# Mutations at the interface of a minibinder with Trichoderma aspartate racemase

Target, aspartate racemase from Trichoderma: MNFERSAHFVTNNLWDEGGEYLHGKALSLERAGADFIICVSNTWHRVSEAFKKDVKIPLYHIVDPTAKAILGLKVQTVALLGTKATMSSGYLPKEFGSRFGITIVVPTGEEQTYIDDVIFNELAKSQFTDESRHGYLNIVDKLVSRGAQGVILGCTEIPLLIEQKDRPSIPLFNTLELHARGAAEMALAG

Starting minibinder, 63 residues: RSKKRKELAEPFAEKILKLHQEAREDYVDNGDKNSKYDDEKKLEFPDEDGERVRVIIIIHIFI

Predicted structure:
């Protein structure tokens, strides 16, 4: 699914339409002889049950490698950054909580709007400014003051703006990297 | 052994990440109509014993 189609579905709340689009893609990949499927979008995992319907090969869910990294550091409470759709949906917090006992905290509604506006207006266009980087880091600091012991970078664009070296004492969980590494390890194990 | 698997996997993980970044840059530069990158890729990886296991990256979504 390309960016323009994804942004259109997300901004217009067309989750059933996006789920059907991804379902057709999942079936095509199974017919092409894939052994398993990954979806690198945190946002689109909320329709993962719909898009893998009747697909016989497994989905390697983004929560699995992310939760493994969080539990490996023996932390219980982490913040989630992503699109507003990701931070507000309750889907990822429920998955982390029910499957792994990990507590997710999300930014305030105003902070979520700021984060989302930067993603769609700047990061998606390869615009990376010091103002937006400091704005994100300020929200990270506030989430830590509210009890977060680490931060999930729950959008593939966010790691292009903020990096672990920007806050060395606060673990940043880059879901894209964790997912890619976990997928490569899974493929090698057979 | 877990450490060995992580070391063997790293070049393939980097290939996945590079493919994602290249697809992203192509969309930023050329848009969807002129993209030479499909957001659906079939990737093949050898297992620890040198046998090949197929892995497919479903749909890169910028979000």
């Amino acid at each position: 699914m390309n960016f323009e189609r994804s942004a259109h579905f997300v901004t217009n709340n067309l989750w059933d339409e996006g789920g059907e689009y991804l379902h057709g893609k999942a079936l095509s990949l199974e017919r092409a002889g894939a052994d398993f499927i990954i979806c690198v979008s945190n946002t689109w995992h909320r329709v993962s049950e719909a898009f893998k319907k009747d697909v016989k090969i497994p989905l390697y869910h983004i929560v699995d490698p992310t939760a493994k990294a969080i539990l490996g550091l023996k932390v219980q409470t982490v913040a989630l950054l992503g699109t507003k759709a990701t931070m507000s949906s309750g889907y990822l917090p429920k998955e982390f909580g029910s499957r792994f006992g990990i507590t997710i905290v999300v930014p305030t509604g105003e902070e979520q709007t700021y984060i989302d506006d930067v993603i769609f207006n700047e990061l998606a266009k390869s615009q990376f400014t010091d103002e937006s980087r400091h704005g994100y880091l300020n929200i990270v600091d506030k989430l830590v003051s509210r009890g977060a012991q680490g931060v999930i970078l729950g959008c593939t664009e966010i790691p292009l703006l903020i990096e672990q070296k920007d806050r060395p004492s606060i673990p940043l969980f880059n879901t894209l990297e964790l997912h890619a590494r976990g997928a490569a390890e899974m493929a090698l194990a057979g | 052994r877990s450490k060995k698997r992580k070391e063997l996997a790293e070049p393939f993980a980097e290939k996945i990440l590079k493919l994602h970044q290249e697809a992203r840059e192509d969309y930023v530069d050329n848009g969807d109509k002129n993209s030479k990158y499909d957001d659906e890729k079939k990737l093949e990886f050898p297992d620890e014993d040198g046998e090949r296991v197929r892995v497919i990256i479903i749909i890169h979504i910028f979000i």

The binder's helix lay against the target's L176–A189 helix, its second strand ran beside the target's F36–V40 strand, and its tail reached target F3, T43 and E157. All structures and binding effects reported here were computed, not measured.

## The strand pairing

The first variant was I56G/H60I. Binder I56 had rested against target L29 and A34, while H60 made only glancing contact. Introducing the pair greatly raised predicted affinity, and both mutations were kept. G56 formed backbone hydrogen bonds with target F36 and I38, and I60 settled among target M1, L22, S41 and W44. Glycine may have let the strands draw together while isoleucine filled a largely nonpolar pocket, but their contributions were not separated.

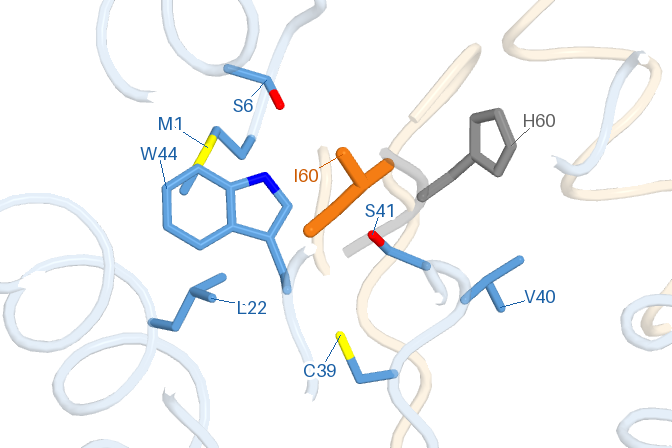
H60I near target M1, L22, S41 and W44, with the old side chain gray, the new one orange and target residues blue. Here and below, any dashes link polar atoms that lie close in one sampled model; only those that persist from model to model count as bonds in the text.

In D32R/I58Y, binder D32 had sat near the like-charged target E4, and I58 against target K25, L29 and I37. Grafting these onto the best design so far loosened its predicted grip. R32 still touched target E4, and Y58 hydrogen-bonded to the target helix backbone, but binder D39 lost its bonds to target Y21 and K25. Accommodating the tyrosine may have cost more than relieving the repulsion gained.

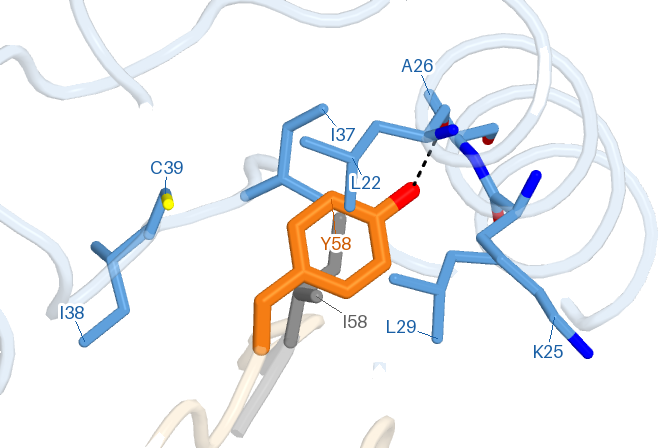
I58Y beside target L22, K25, A26 and L29.

## The helix and the loop between strands

A9F/E48R altered binder A9, which faced target A184 and E185, and loop residue E48, which bonded to the backbone of target L188. It left the modelled hold looser. F9 additionally reached target R181 and L188, but R48 made no lasting contact, and binder F12 and D47 also lost target L188. Disruption around that leucine was a plausible cause.

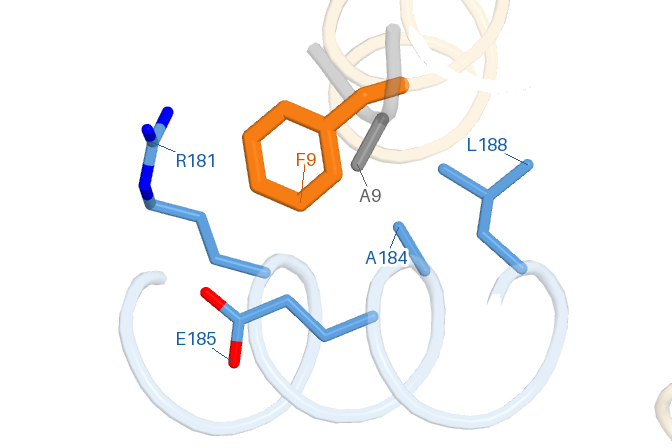
A9F against target R181, A184, E185 and L188.

The next change was Y27R/E48S/I59T. Binder Y27 had touched target F3, while E48 and I59 made backbone bonds to target L188 and M1, respectively. The predicted effect was a looser hold. R27 added a bond to the backbone of target A124, but S48 kept only its backbone bond and T59 lost its own. These losses probably outweighed the gain.

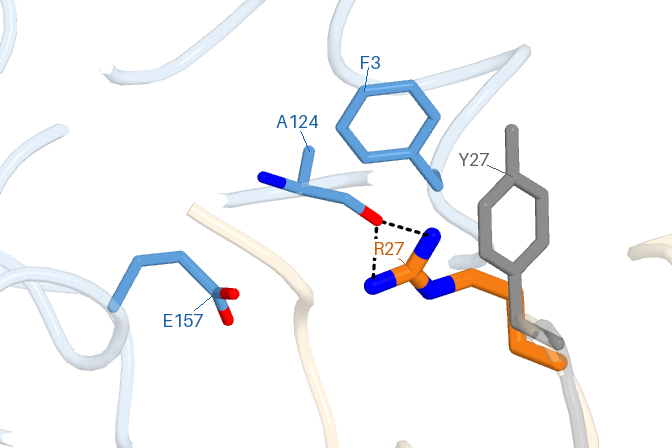
Y27R near target F3, A124 and E157.

## The tail and the adjoining pocket

In R52K/I63F, binder R52 had only grazed target D35, whereas I63 lay among target F3, S6, V10, T43 and F120. Introducing the pair raised predicted affinity, and both were carried forward. F63 also reached target A7 and gained backbone bonds with target N42 and T43. As K52 remained peripheral, better filling by the ring seemed the likelier explanation, though it was not tested alone.

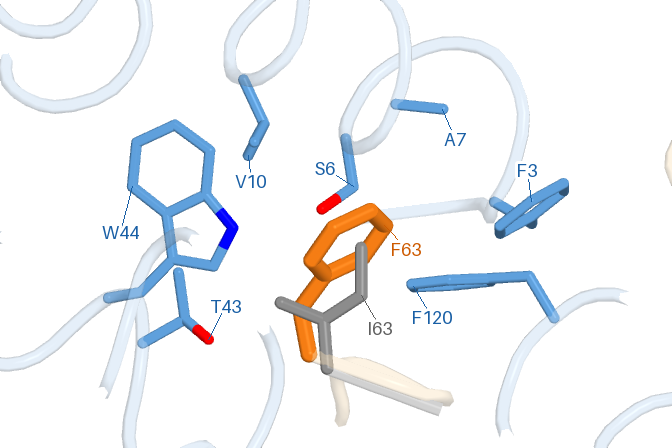
I63F among target F3, A7, V10, T43 and F120.

I16V/I60T changed binder I16, next to target A180, and I60, in the pocket by target L22 and W44. Adding it to the best design so far loosened the computed grip. V16 retained its contact, but T60 packed only against target S41 and lost the backbone bond to target V40. A smaller, polar side chain probably suited this pocket poorly.

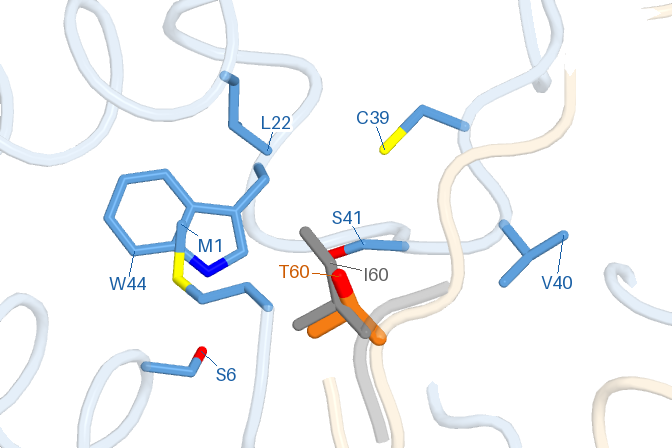
I60T near target M1, L22, S41 and W44.

## The strand and helix faces

In A9W/E40R/G56W, binder A9 had faced target A184 and E185, first-strand E40 had formed a salt bridge with target K25, and G56 had paired with the target strand. The variant left the predicted hold far looser. W56 touched target L29, A32 and A34 but lost its backbone pairing, and R40 put a positive charge beside target K25. W9 widened its contacts, while binder E10 lost its salt bridge to target R181. Crowding and repulsion may both have contributed.

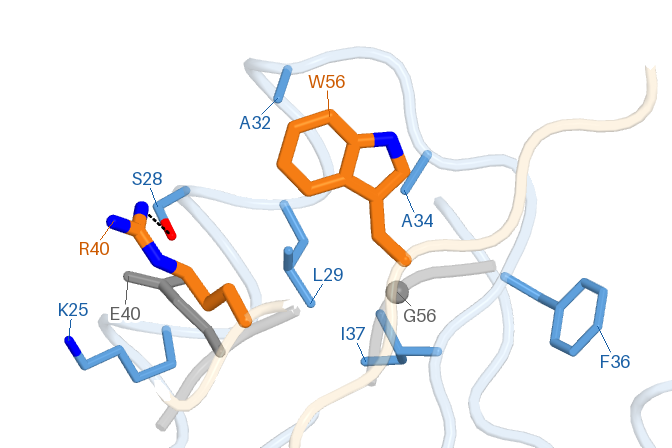
G56W and E40R near target K25, L29, A32 and A34.

I16M/H20P changed two helix positions: I16 touched target A180, and H20 contacted target V40 and L176 and hydrogen-bonded to target T156. The computed effect was a weaker hold. M16 extended to target A183 and A184, but P20 lost the hydrogen bond. Proline may also have distorted the helix, since binder R24 lost contacts one turn away.

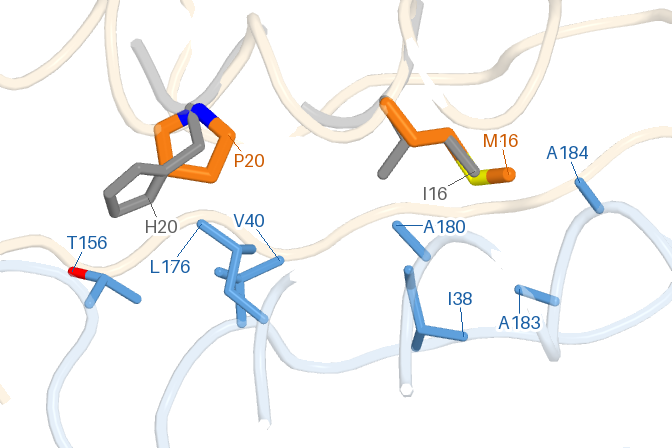
H20P and I16M near target V40, T156, L176 and A180.

In A13L/V28L/I60V, binder A13 had touched target R181, V28 had skimmed target A124 and S126, and I60 had occupied its pocket. Introducing the three lowered predicted affinity. L13 gained target A180 and L28 met target K125, but V60 lost target L22, W44 and the V40 backbone bond. Since valine is also nonpolar, this suggested that the pocket required length as well.

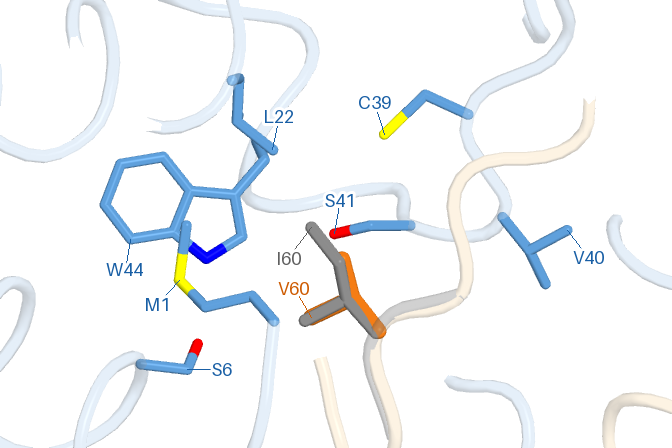
I60V near target M1, L22, S41 and W44.

H20Y/K42R/I57M followed. Binder H20 had bonded to target T156 and K42 to the backbone of target A32, while I57 lay on target I38. Grafting these onto the best design so far improved its predicted grip, and all three were retained. Y20 hydrogen-bonded to target T156 and E157, M57 spanned target I38 and V40, and R42 traded its bond for packing. The longer reach of tyrosine and methionine may have helped, though no mutation was isolated.

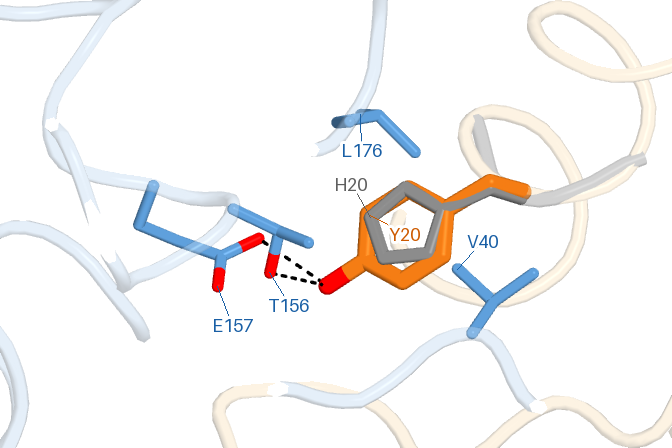
H20Y among target V40, T156, E157 and L176.

## The second strand and the loops

In V53R/F62P, binder V53 had touched target D35, F36 and A187, and F62 had touched target F3, A124 and E157. The pair left the modelled hold looser. R53 gained a salt bridge with target D35, but P62 lost a backbone bond to target E157, and binder I60 lost its bond to target V40. Proline, rigid and lacking an amide hydrogen, may have reshaped the tail.

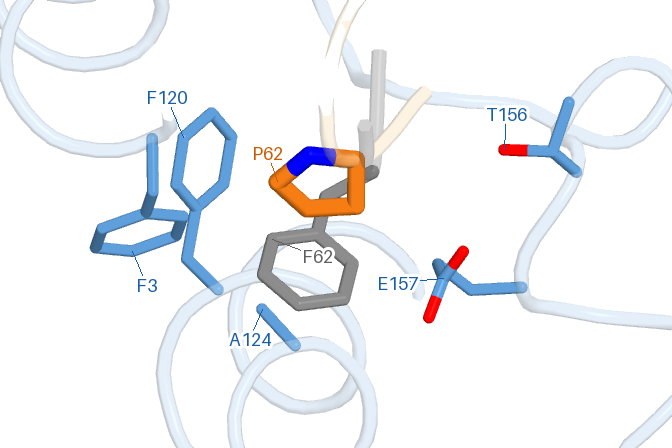
F62P near target F3, A124 and E157.

K6N/M57S replaced binder K6, in marginal contact with target E185, and M57, which covered target I38 and V40. The predicted effect was a much looser hold. The binder shifted, and S57 touched target L29 and made backbone bonds with target F36 and I38 but lost the methionine's packing. Losing that nonpolar cover was the likelier cause.

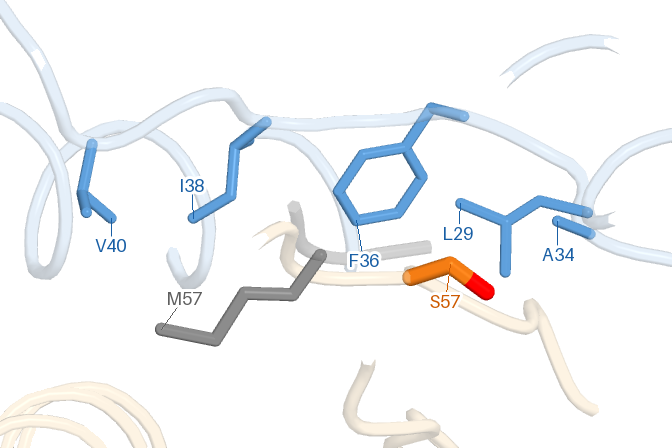
M57S near target L29, F36, I38 and V40.

Y37E/E51Y altered a loop residue and a strand residue, neither in steady contact with the target. Introducing it kept predicted affinity about the same, and it was not adopted. Y51 stayed unengaged, while E37 formed a salt bridge with target R5 and hydrogen bonds with target N2 and Y21. The contacts did not explain the lack of gain.

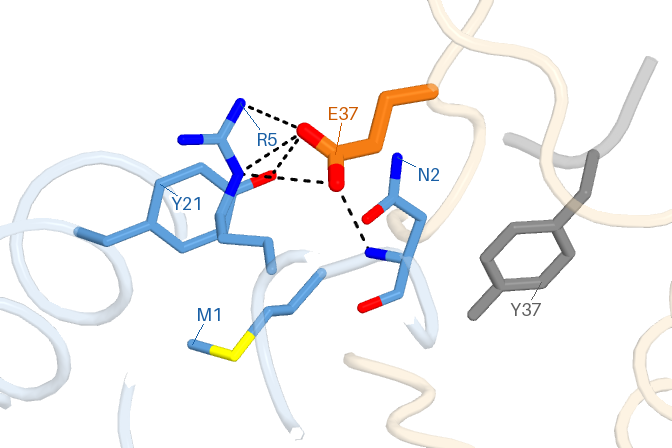
Y37E near target M1, N2, R5 and Y21, with the old binder overlaid on the new pose.

In F12Q/M57F, binder F12 had rested on target A184 and L188, and M57 on target I38 and V40. Grafting these onto the best design so far left its computed grip essentially unchanged, and neither was kept. F57 preserved the methionine's contacts, whereas Q12 only brushed target A184. Both mutations may have been tolerated, or their effects may have cancelled.

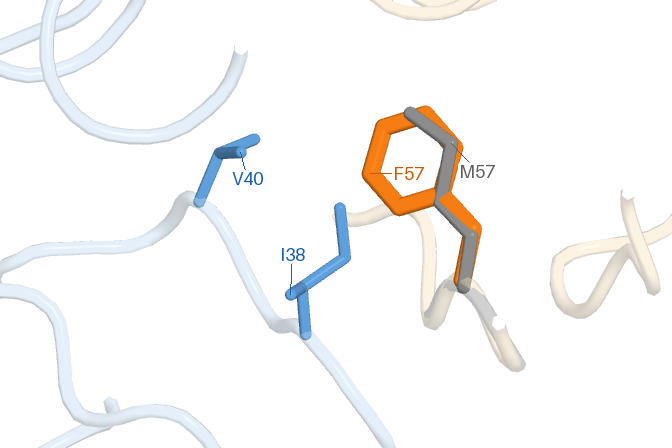
M57F against target I38 and V40.

In E40K/F62P, binder E40 had bonded to target S28 and touched target L29, and F62 had lain against target F3, A124 and E157. The variant left the predicted hold looser. K40 lost the hydrogen bond and sat against target K25, and the backbone bonds of binder positions 60 and 62 disappeared again. This repetition implicated proline, although charge repulsion may have added to the loss.

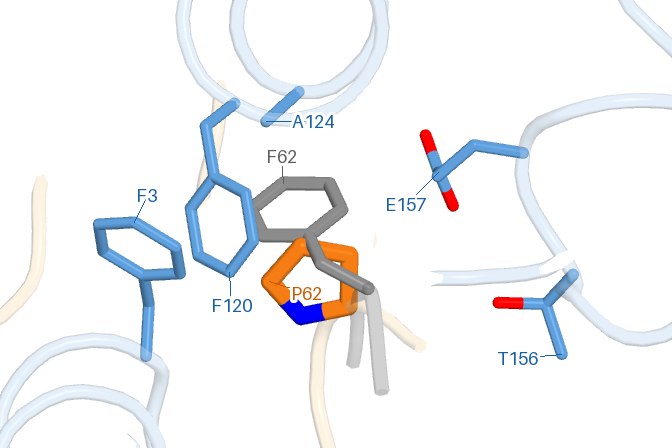
F62P beside target F3, F120, A124 and E157.

## The interface as a whole

The best design overall carried H20Y/K42R/R52K/I56G/I57M/H60I/I63F. Its interface was modelled with confidence, and it was predicted to bind far better than the starting design.

Final sequence: RSKKRKELAEPFAEKILKLYQEAREDYVDNGDKNSKYDDEKRLEFPDEDGEKVRVGMIIIIFF

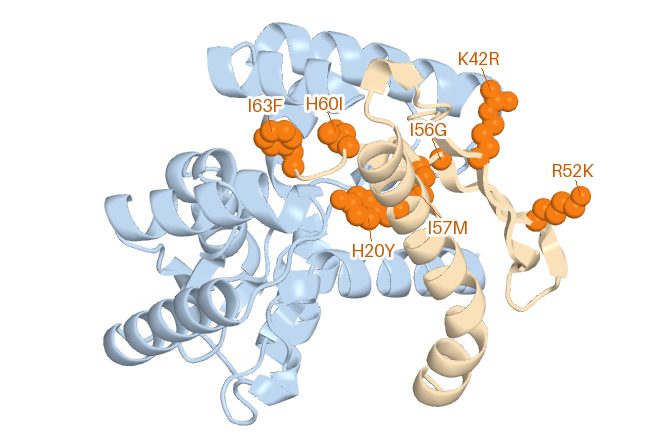
The final complex, with the target pale blue, the binder pale orange and side chains that differ from the start as orange spheres.

Because mutations were always tried together, preferences at single positions remained inferences. The predictions favored a binder strand paired with target F36–V40, with glycine at binder position 56, a large nonpolar side chain such as methionine or phenylalanine at 57, and isoleucine at 58 and 60. In the tail they favored phenylalanine at 62 and 63. On the helix they favored a small residue at 9 and tyrosine at 20, within reach of target T156 and E157. Glutamate was preferred at binder positions 40 and 48.

They disfavored variants with bulky rings at binder positions 9, 56 or 58, shorter or polar side chains at 57 or 60, proline at 20 or 62, or a positive charge at 40, beside target K25. Added peripheral contacts did not make up for lost backbone bonds or nonpolar packing at the center of the site.